User: I'm studying a nanobody modelled against the transcriptional regulatory protein SrrA from Lachnospiraceae, and the chain given may be just one domain of it.
Target, SrrA: MISILNFLKEGDTIFIFGSLVIDLKCRKVQIASRQIVLRRKEFDILALLAEHPGWVYTKEQIYQSIWCEEVPVDVDNAVTCQMKQLRKKLGENPKGTPYIETVWGVGYKFSHGM
Starting nanobody: EVQLVESGGGLVQPGGSLRLSCAASGRTIGVSYMGWFRQAPGKGRELVASINTSDGSTYYPDSVEGRFTISRDNAKRMVYLQMNSLRAEDTAVYYCAAMYEGGDMLIANYWGQGTQVTVSS

Backbone model:
Amino acid sequence: MISILNFLKEGDTIFIFGSLVIDLKCRKVQIASRQIVLRRKEFDILALLAEHPGWVYTKEQIYQSIWCEEVPVDVDNAVTCQMKQLRKKLGENPKGTPYIETVWGVGYKFSHGM
Amino acid sequence: EVQLVESGGGLVQPGGSLRLSCAASGRTIGVSYMGWFRQAPGKGRELVASINTSDGSTYYPDSVEGRFTISRDNAKRMVYLQMNSLRAEDTAVYYCAAMYEGGDMLIANYWGQGTQVTVSS
């Protein structure tokens, strides 16, 4: 599956959501100029979801996009563990909800709170 | 395609001033903001100033507010960054960027090659 994120990663692009800044080329994330250190898969998940705010991605869709060449083993746990760390590192958006929201029974979405 | 060229970087002592220039050429249709970013070694690019191309309104993060001023000259297609009261933590490569609105976000995807600013005693 080819995502628009992979296409944008070949360019020199930064996504800006108020105080949240995602530097796709440098693979760096900042909130209010404070650098957020993300692991490889954490960053890739954030970039995937943030490209289309409010879109809901299932765990399987996230796994296929991020783990694409890896043999699928325990897809649910792999995605959930990454999301737990990612959500903890990003904290809350301006509305006081997580930047990465769980849509119970469906998946995850990016919510910038603006 | 918009093309951006920065100039004006250099070595300056703490408390000093520099003025950066950004010459814009080519196609600017759809550019919503012009901005200055900086990148210190090992860090991502931090937005330090932006100017709305429609109404001229400006934005600065707290780290530079009161010290940096962005301005533009539309006739010359120039954007400037006046940097005053410089500190060691302002040391970085400074990039001019053209930014577009994409739904709920700004997208900075046209960049100059950067100009080095070094603040040291």
């Amino acid at each position: 599956m080819i995502s628009i994120l992979n296409f944008l990663k070949e360019g020199d692009t930064i996504f800006i959501f108020g105080s949240l800044v995602i530097d796709l080329k440098c693979r760096k994330v900042q909130i209010a100029s404070r650098q957020i250190v993300l692991r490889r898969k954490e960053f890739d998940i954030l970039a995937l979801l943030a490209e289309h705010p409010g879109w809901v991605y299932t765990k399987e869709q996230i796994y296929q996009s991020i783990w694409c060449e890896e043999v699928p083993v325990d897809v649910d746990n792999a995605v959930t563990c990454q999301m737990k760390q990612l959500r903890k590192k990003l904290g809350e958006n301006p509305k006081g909800t997580p930047y990465i929201e769980t849509v119970w029974g469906v998946g995850y979405k990016f919510s910038h709170g603006m | 395609e918009v093309q951006l060229v920065e100039s004006g970087g250099g070595l300056v002592q703490p408390g000093g001033s520099l003025r950066l220039s950004c010459a814009a050429s080519g196609r600017t249709i759809g550019v919503s903001y012009m901005g200055w970013f900086r990148q210190a070694p090992g860090k991502g690019r931090e937005l330090v100033a932006s100017i709305n191309t429609s109404d001229g309104s400006t934005y600065y993060p707290d780290s530079v507010e009161g010290r940096f001023t962005i301005s533009r000259d539309n006739a010359k297609r120039m954007v400037y960054l006046q940097m005053n009261s410089l500190r060691a933590e302002d040391t970085a490569v400074y990039y001019c960027a053209a930014m577009y609105e994409g739904g709920d976000m700004l997208i900075a995807n046209y960049w100059g090659q950067g100009t080095q600013v070094t603040v040291s005693s």
Where does the binder sit?

Reply: Numbering runs sequentially along each chain as shown, so it won't match the usual antibody schemes. The nanobody lies against a target strand, I14 to F17, with charged neighbours D12 and D23. Its CDR3 does much of the work. L106 and A108 pair backbone to backbone with target I16 and I14, L106 also packs against I16, M105 covers F15 and F17, I107 rests on F15, and N109 touches T13. D104 hydrogen-bonds to H112 and packs against it.

The binder's framework helps too. R45 forms salt bridges with target D12 and D23, F37 packs on I14 and I16, W111 packs on D12 and I14 and hydrogen-bonds to the backbone of D12, E46 hydrogen-bonds to S33, and G42's backbone bonds to K28. All of this, structures and outcomes alike, is computed: nobody has checked any of these effects at the bench.

User: Quick question on the first design: do D104→I and N109→F together make the binder bind better, according to the predictions?

Reply: No, it is predicted to bind much worse, so the starting design remains the current lead. Both mutations are in CDR3. D104 had its hydrogen bond to target H112, and N109 packed on T13. With I104 and F109 the model no longer settles on a confident placement, so there are no new contacts to read. Both swaps replace a polar side chain with a greasy one, but the pair can't tell us which does the damage.

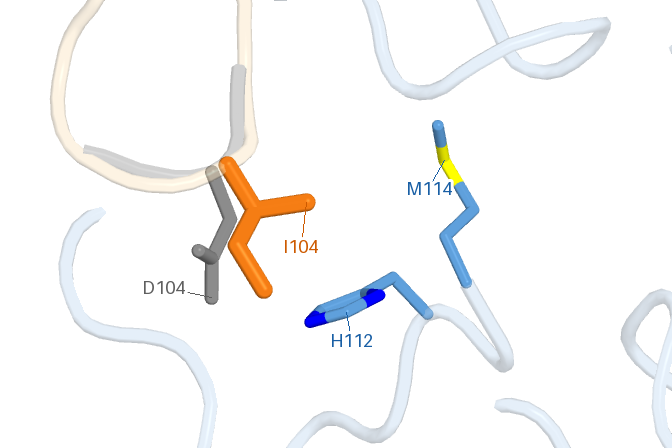
D104→I in close-up, old side chain gray, new one orange, and target residues H112 and M114 blue. Throughout, dashed lines are the polar contacts of just the one model drawn; the discussion ignores those that don't recur across predictions.

User: Tell me whether Y100→R, also in CDR3, affects the predicted binding.

Reply: It seems to: predicted binding improves, and Y100→R is carried forward. The contacts don't say why. Neither Y100 nor R100 holds a steady contact with the target. The mutation swaps a neutral aromatic for a positive charge, but nothing in the interface shows that charge meeting a partner.

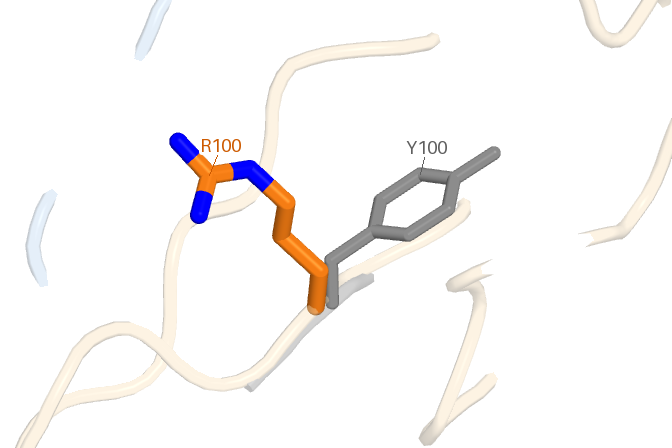
Y100→R in close-up, with no target residue near enough to be drawn.

User: Next, D104→F with L106→F, on top of R100. Would that be considered an affinity-maturing change?

Reply: No, the predictions say it erodes affinity, and by a wide margin. The current lead keeps D104 and L106. D104 was bonded to target H112, while L106 packed on I16 and paired with it through the backbone. With two phenylalanines in place, no trustworthy binding pose emerges. Two bulky aromatics may be too much here, though the design doesn't separate their effects.

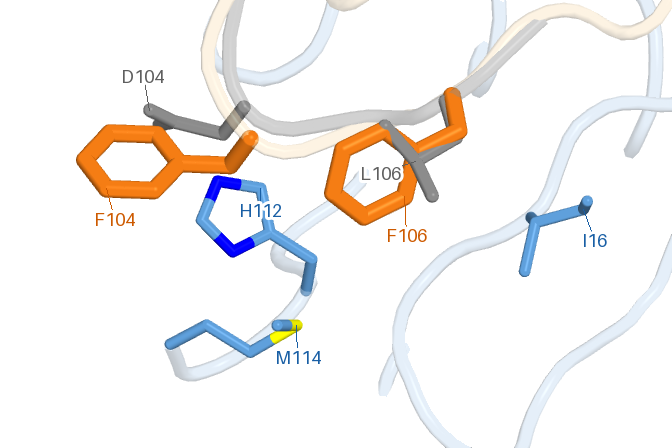
D104→F and L106→F in close-up, with target residues I16, H112 and M114.

User: Does the A108→S variant bind less well than the current lead, as modelled?

Reply: Yes, much less well, so A108 stays. This CDR3 residue pairs backbone to backbone with target I14, in the middle of the interface. Serine is only slightly larger than alanine, but it brings a polar hydroxyl, and the predicted complex loses its confident pose. A likely reason is that this spot, beside a hydrophobic isoleucine, has little tolerance for added polarity or size.

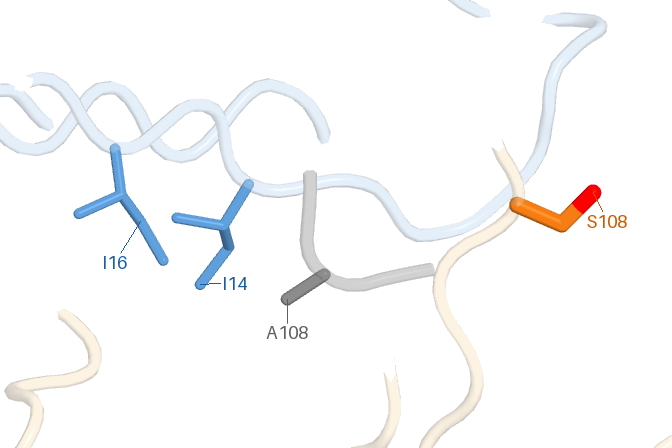
A108→S laid onto the earlier design's pose, with target residues I14 and I16.

User: Is the I107→W variant predicted to be worse at binding than the current lead?

Reply: Yes, far worse, and I107 is kept. In the lead, I107 packs on target F15. Tryptophan is also hydrophobic, so greasiness alone evidently isn't enough. The model can't place the variant with confidence, and the simplest inference is that tryptophan is too large for the space isoleucine fills.

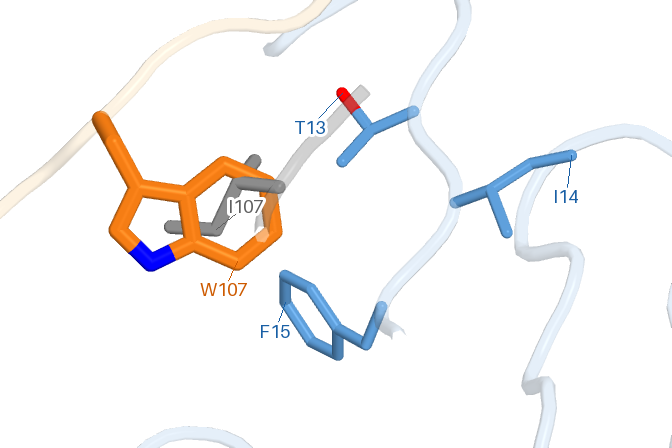
I107→W laid onto the earlier design's pose, with target residues T13, I14 and F15.

User: L106→Y: keep or toss, going by predicted binding?

Reply: Toss; predicted binding worsens sharply. L106 has two roles at target I16, backbone pairing and side-chain packing. Tyrosine replaces a compact aliphatic chain with a larger aromatic one carrying a hydroxyl, and the confident pose disappears. Size, polarity or both could be to blame. The lead remains the starting design plus Y100→R.

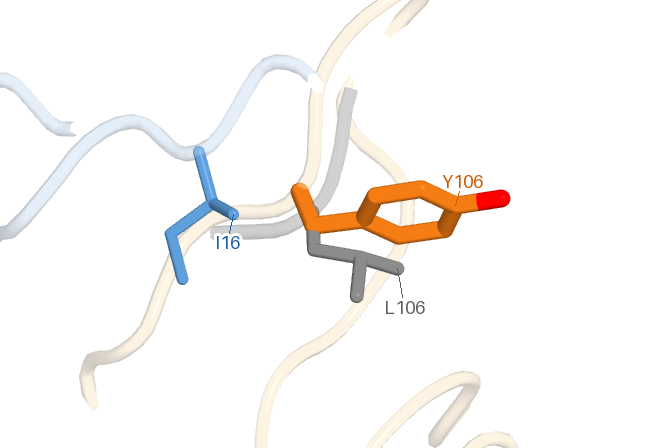
L106→Y in close-up, with target residue I16.

User: Quick question: do E101→Q and D104→V together make the modelled binder bind better?

Reply: Yes, predicted binding goes up, and both mutations join the lead. E101 had no steady target contact, and Q101 has none either. At 104 the contact changes character: D104's hydrogen bond to H112 is gone, and V104 packs on H112 and M114 instead. A small hydrophobic side chain plausibly suits M114 better than a charged one. Still, the two mutations arrived together, so the gain can't be assigned to valine alone.

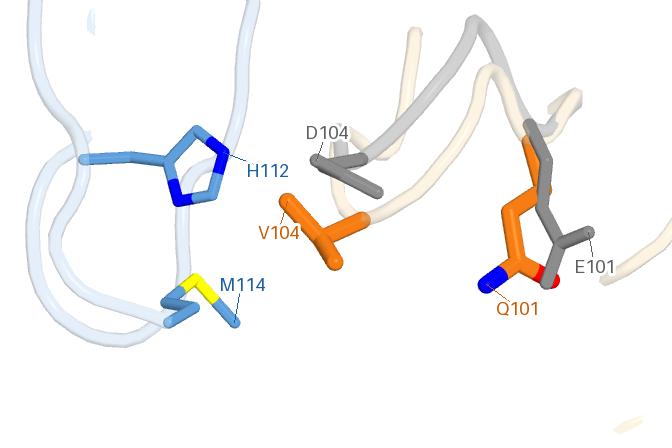
E101→Q and D104→V in close-up, with target residues H112 and M114.

User: Tell me whether L106→T affects predicted binding to the target.

Reply: It seems to: predicted binding weakens, and heavily, so L106 stays. Threonine is smaller than leucine and carries a hydroxyl, so it offers less hydrophobic surface to target I16. The confident pose is lost, as it was with tyrosine. Together the two variants suggest that position 106 wants a purely aliphatic side chain of about leucine's size.

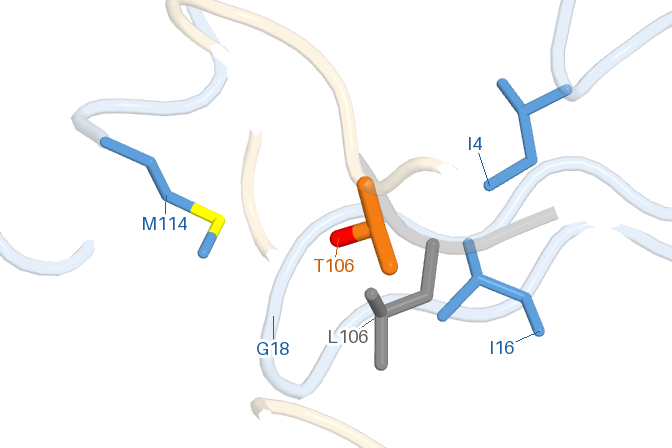
L106→T in close-up, with target residues I4, I16, G18 and M114.

User: Would V104→G, which strips the side chain back from the new valine, count as affinity-maturing?

Reply: No, it is predicted to erode affinity severely, and V104 is retained. Where V104 packed on target H112 and M114, G104 makes only fleeting contact with those two and F17. Glycine has no side chain to pack with, which is probably the main loss. This is a single mutation, so it shows more directly that the predictions value a side chain here.

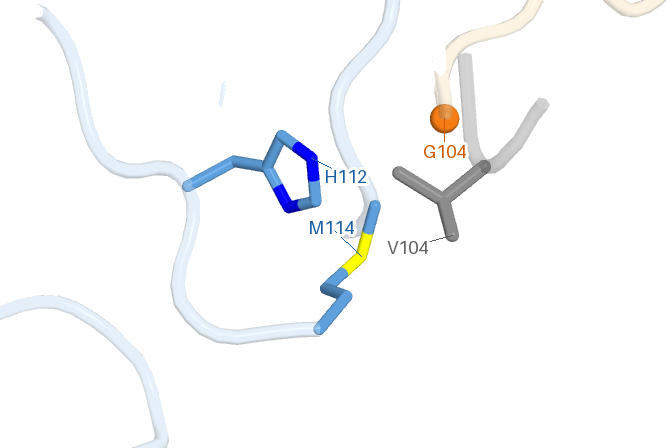
V104→G in close-up, with target residues H112 and M114.

User: Does the Y33→A, T53→V variant bind less well than the current lead in the predictions?

Reply: Yes, less well, though the drop is not as drastic as with glycine at 104. Y33 is in CDR1 and T53 in CDR2, and neither touches the target steadily before or after the change. The contacts therefore don't explain the result, and the pair leaves open which mutation matters. Both original residues stay.

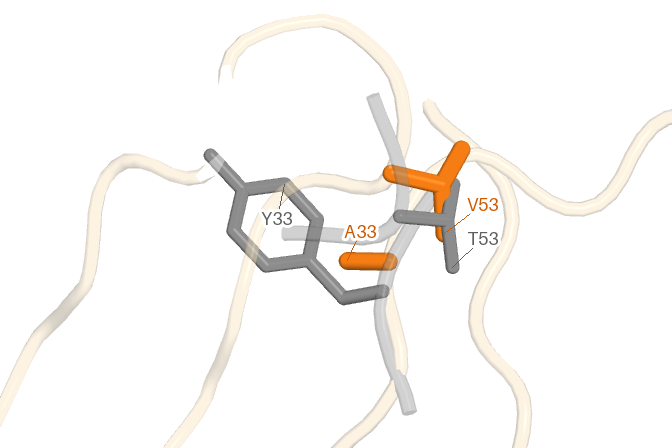
Y33→A and T53→V in close-up, with no target residue near enough to be drawn.

User: Is the I107→F variant worse at binding than the current lead, as predicted?

Reply: Yes, much worse, so isoleucine holds its place. One might hope for a ring to stack on target F15, but the model finds no confident pose. Phenylalanine is smaller than tryptophan and meets the same fate, which strengthens the inference that this spot takes a compact aliphatic chain and not a bulky aromatic.

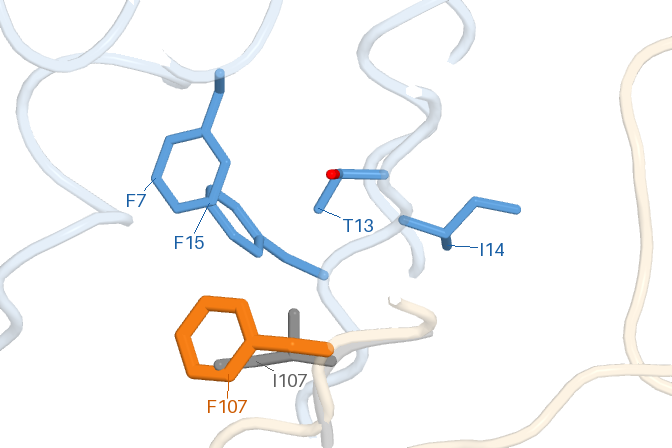
I107→F laid onto the earlier design's pose, with target residues F7, T13, I14 and F15.

User: A108→L: keep or toss, by predicted binding?

Reply: Toss; predicted binding falls steeply. A108 sits in the backbone pairing with target I14, and leucine there costs the model its confident pose. Leucine isn't polar, so polarity can't be the whole story at this position. Serine and leucine share one feature, being larger than alanine, so tight space is the reading that fits both.

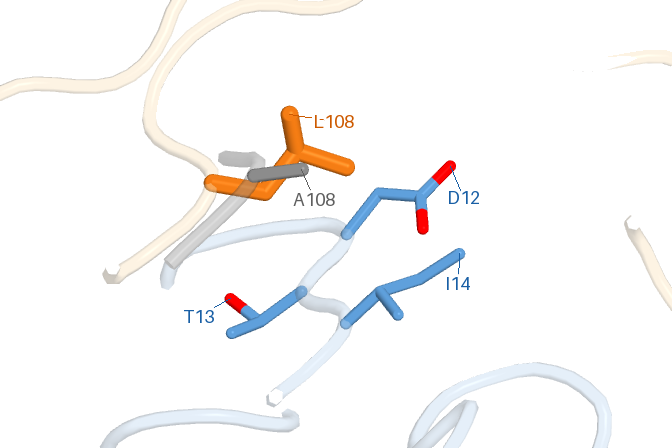
A108→L laid onto the earlier design's pose, with target residues D12, T13 and I14.

User: Quick question: does N52→S in CDR2, together with V104→D, make the binder bind better in the model?

Reply: No, it is predicted to bind worse. D104 regains its hydrogen bond to target H112 and still packs on it, but the contact with M114 goes. N52 had no steady contact, and neither does S52. The likelier cause is the charged aspartate giving up hydrophobic packing, although N52→S came along and could contribute. The lead keeps N52 and V104.

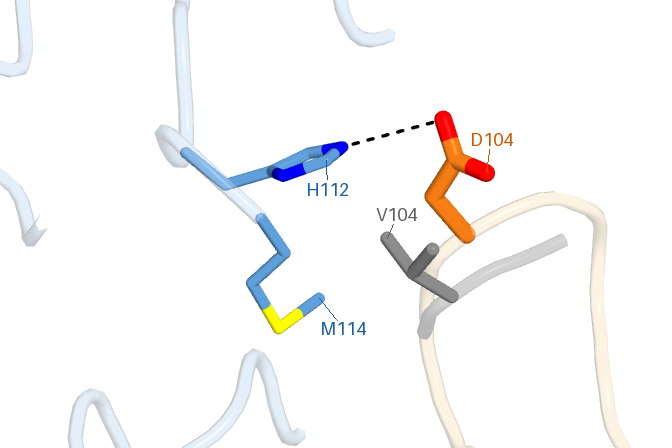
V104→D in close-up, with target residues H112 and M114.

User: Tell me whether G102→R affects predicted binding.

Reply: It seems to: predicted binding improves, and G102→R is carried forward. G102, in CDR3, had no steady target contact. R102's side chain hydrogen-bonds to the backbone of target E51, a helix residue. A long, polar side chain gaining a partner where glycine had none is a reasonable explanation for the gain.

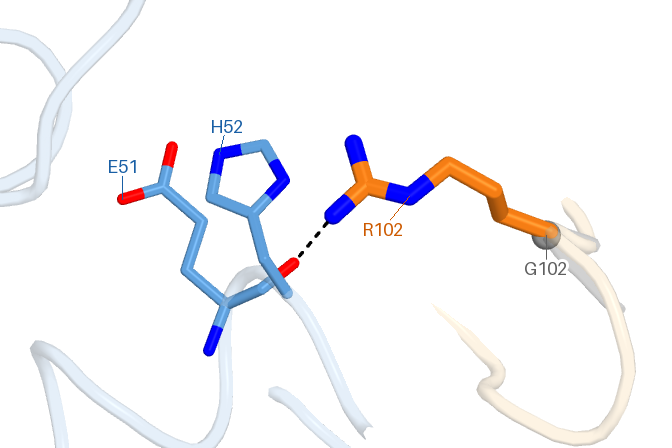
G102→R in close-up, with target residues E51 and H52.

User: Would R102→Y plus M105→L be considered an affinity-maturing change?

Reply: No, it is predicted to erode affinity badly, so R102 and M105 stay. Y102 loses the hydrogen bond to E51's backbone and finds no steady contact. L105 still packs on target F15 and F17, and adds I16. On contacts alone the leucine looks comfortable, so the lost arginine bond may matter more, but the paired design can't settle it.

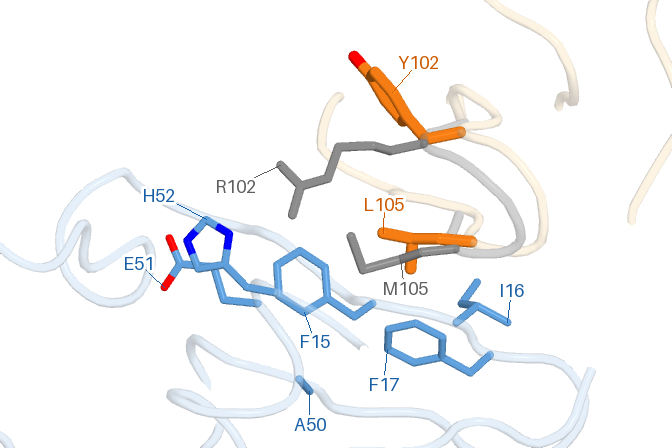
R102→Y and M105→L in close-up, with target residues F15, I16, F17, A50, E51 and H52.

User: Does the S32→A, N52→S variant bind less well than the current lead, as modelled?

Reply: No, just about as well, so there's no reason to adopt it and the lead is unchanged. S32 in CDR1 and N52 in CDR2 have no steady target contact, and their replacements gain none. Small changes away from the interface would be expected to matter little. It also makes N52→S a less likely culprit in the earlier pairing with V104→D, though the partner mutation and the lead were different there.

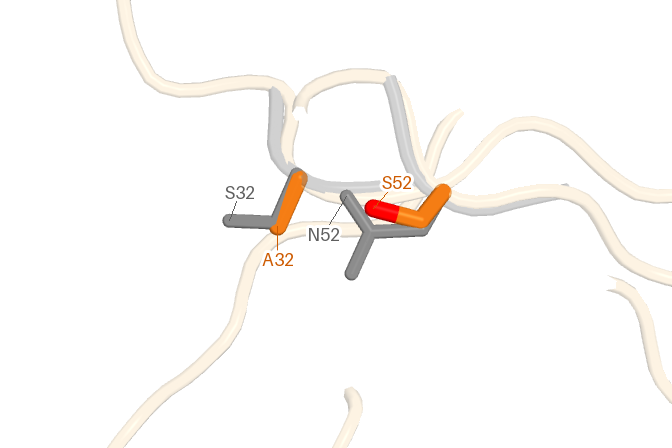
S32→A and N52→S in close-up, with no target residue near enough to be drawn.

User: Is the M105→K variant predicted to be worse at binding than the current lead?

Reply: Yes, far worse, despite a contact list that looks richer. K105 still packs on target F15 and F17, and its side chain adds hydrogen bonds to the backbone of A50 and E51. The probable cost is placing a positive charge against two phenylalanines, where methionine was uncharged and flexible. M105 stays.

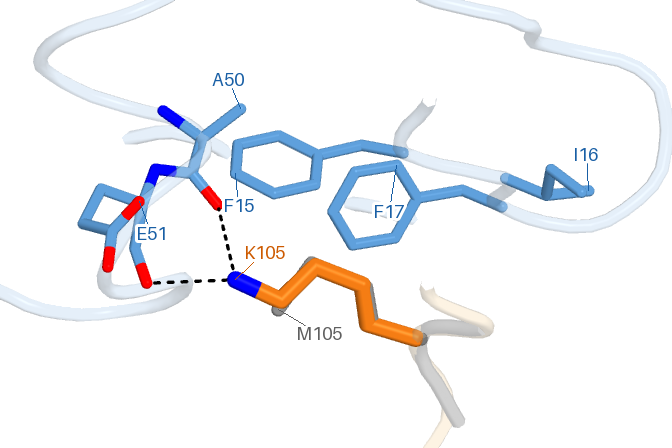
M105→K in close-up, with target residues F15, I16, F17, A50 and E51.

User: So which design finishes in front?

Reply: The one carrying Y100→R, E101→Q, G102→R and D104→V, predicted to bind far better than the starting nanobody, with a confident modelled interface.
Final nanobody: EVQLVESGGGLVQPGGSLRLSCAASGRTIGVSYMGWFRQAPGKGRELVASINTSDGSTYYPDSVEGRFTISRDNAKRMVYLQMNSLRAEDTAVYYCAAMRQRGVMLIANYWGQGTQVTVSS

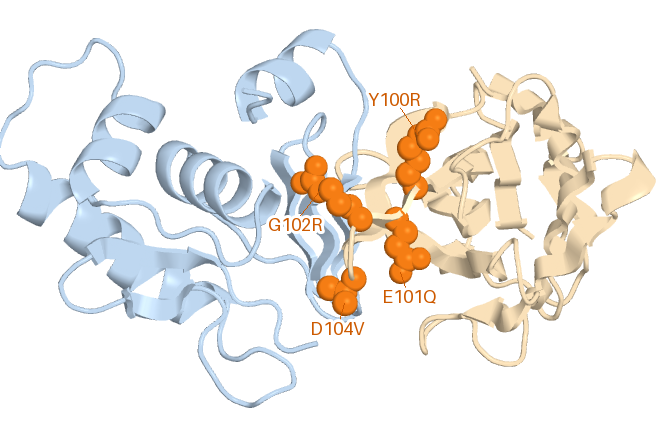
The whole final complex, target pale blue and binder pale orange, with the side chains that differ from the start as orange spheres.

User: What does this target want from a binder, then?

Reply: The predictions favor a snug, mostly hydrophobic CDR3 along target strand I14 to F17. Keep leucine at 106, where tyrosine and threonine each fail, and isoleucine at 107, where tryptophan and phenylalanine do. Keep alanine at 108, since both larger replacements fail. At 105, hold methionine against F15 and F17 and avoid lysine; leucine is unresolved, having been tried only alongside the loss of R102.

At 104, a small hydrophobic such as valine is favored next to H112 and M114. Glycine is clearly poor, and aspartate looks weaker, though it was never compared with valine alone. Isoleucine and phenylalanine failed there only in company, as did phenylalanine at 109, so those remain open.

At 102, arginine is favored for reaching E51's backbone. Arginine at 100 also helps, for reasons the contacts don't show. Away from the interface, don't assume freedom: changing Y33 and T53 together hurts, while changing S32 and N52 together doesn't.

Finally, the framework contacts are worth preserving, especially R45, whose positive charge suits target D12 and D23, along with F37 and W111 around I14. No mutation tests them here, so that advice rests on the modelled contacts alone.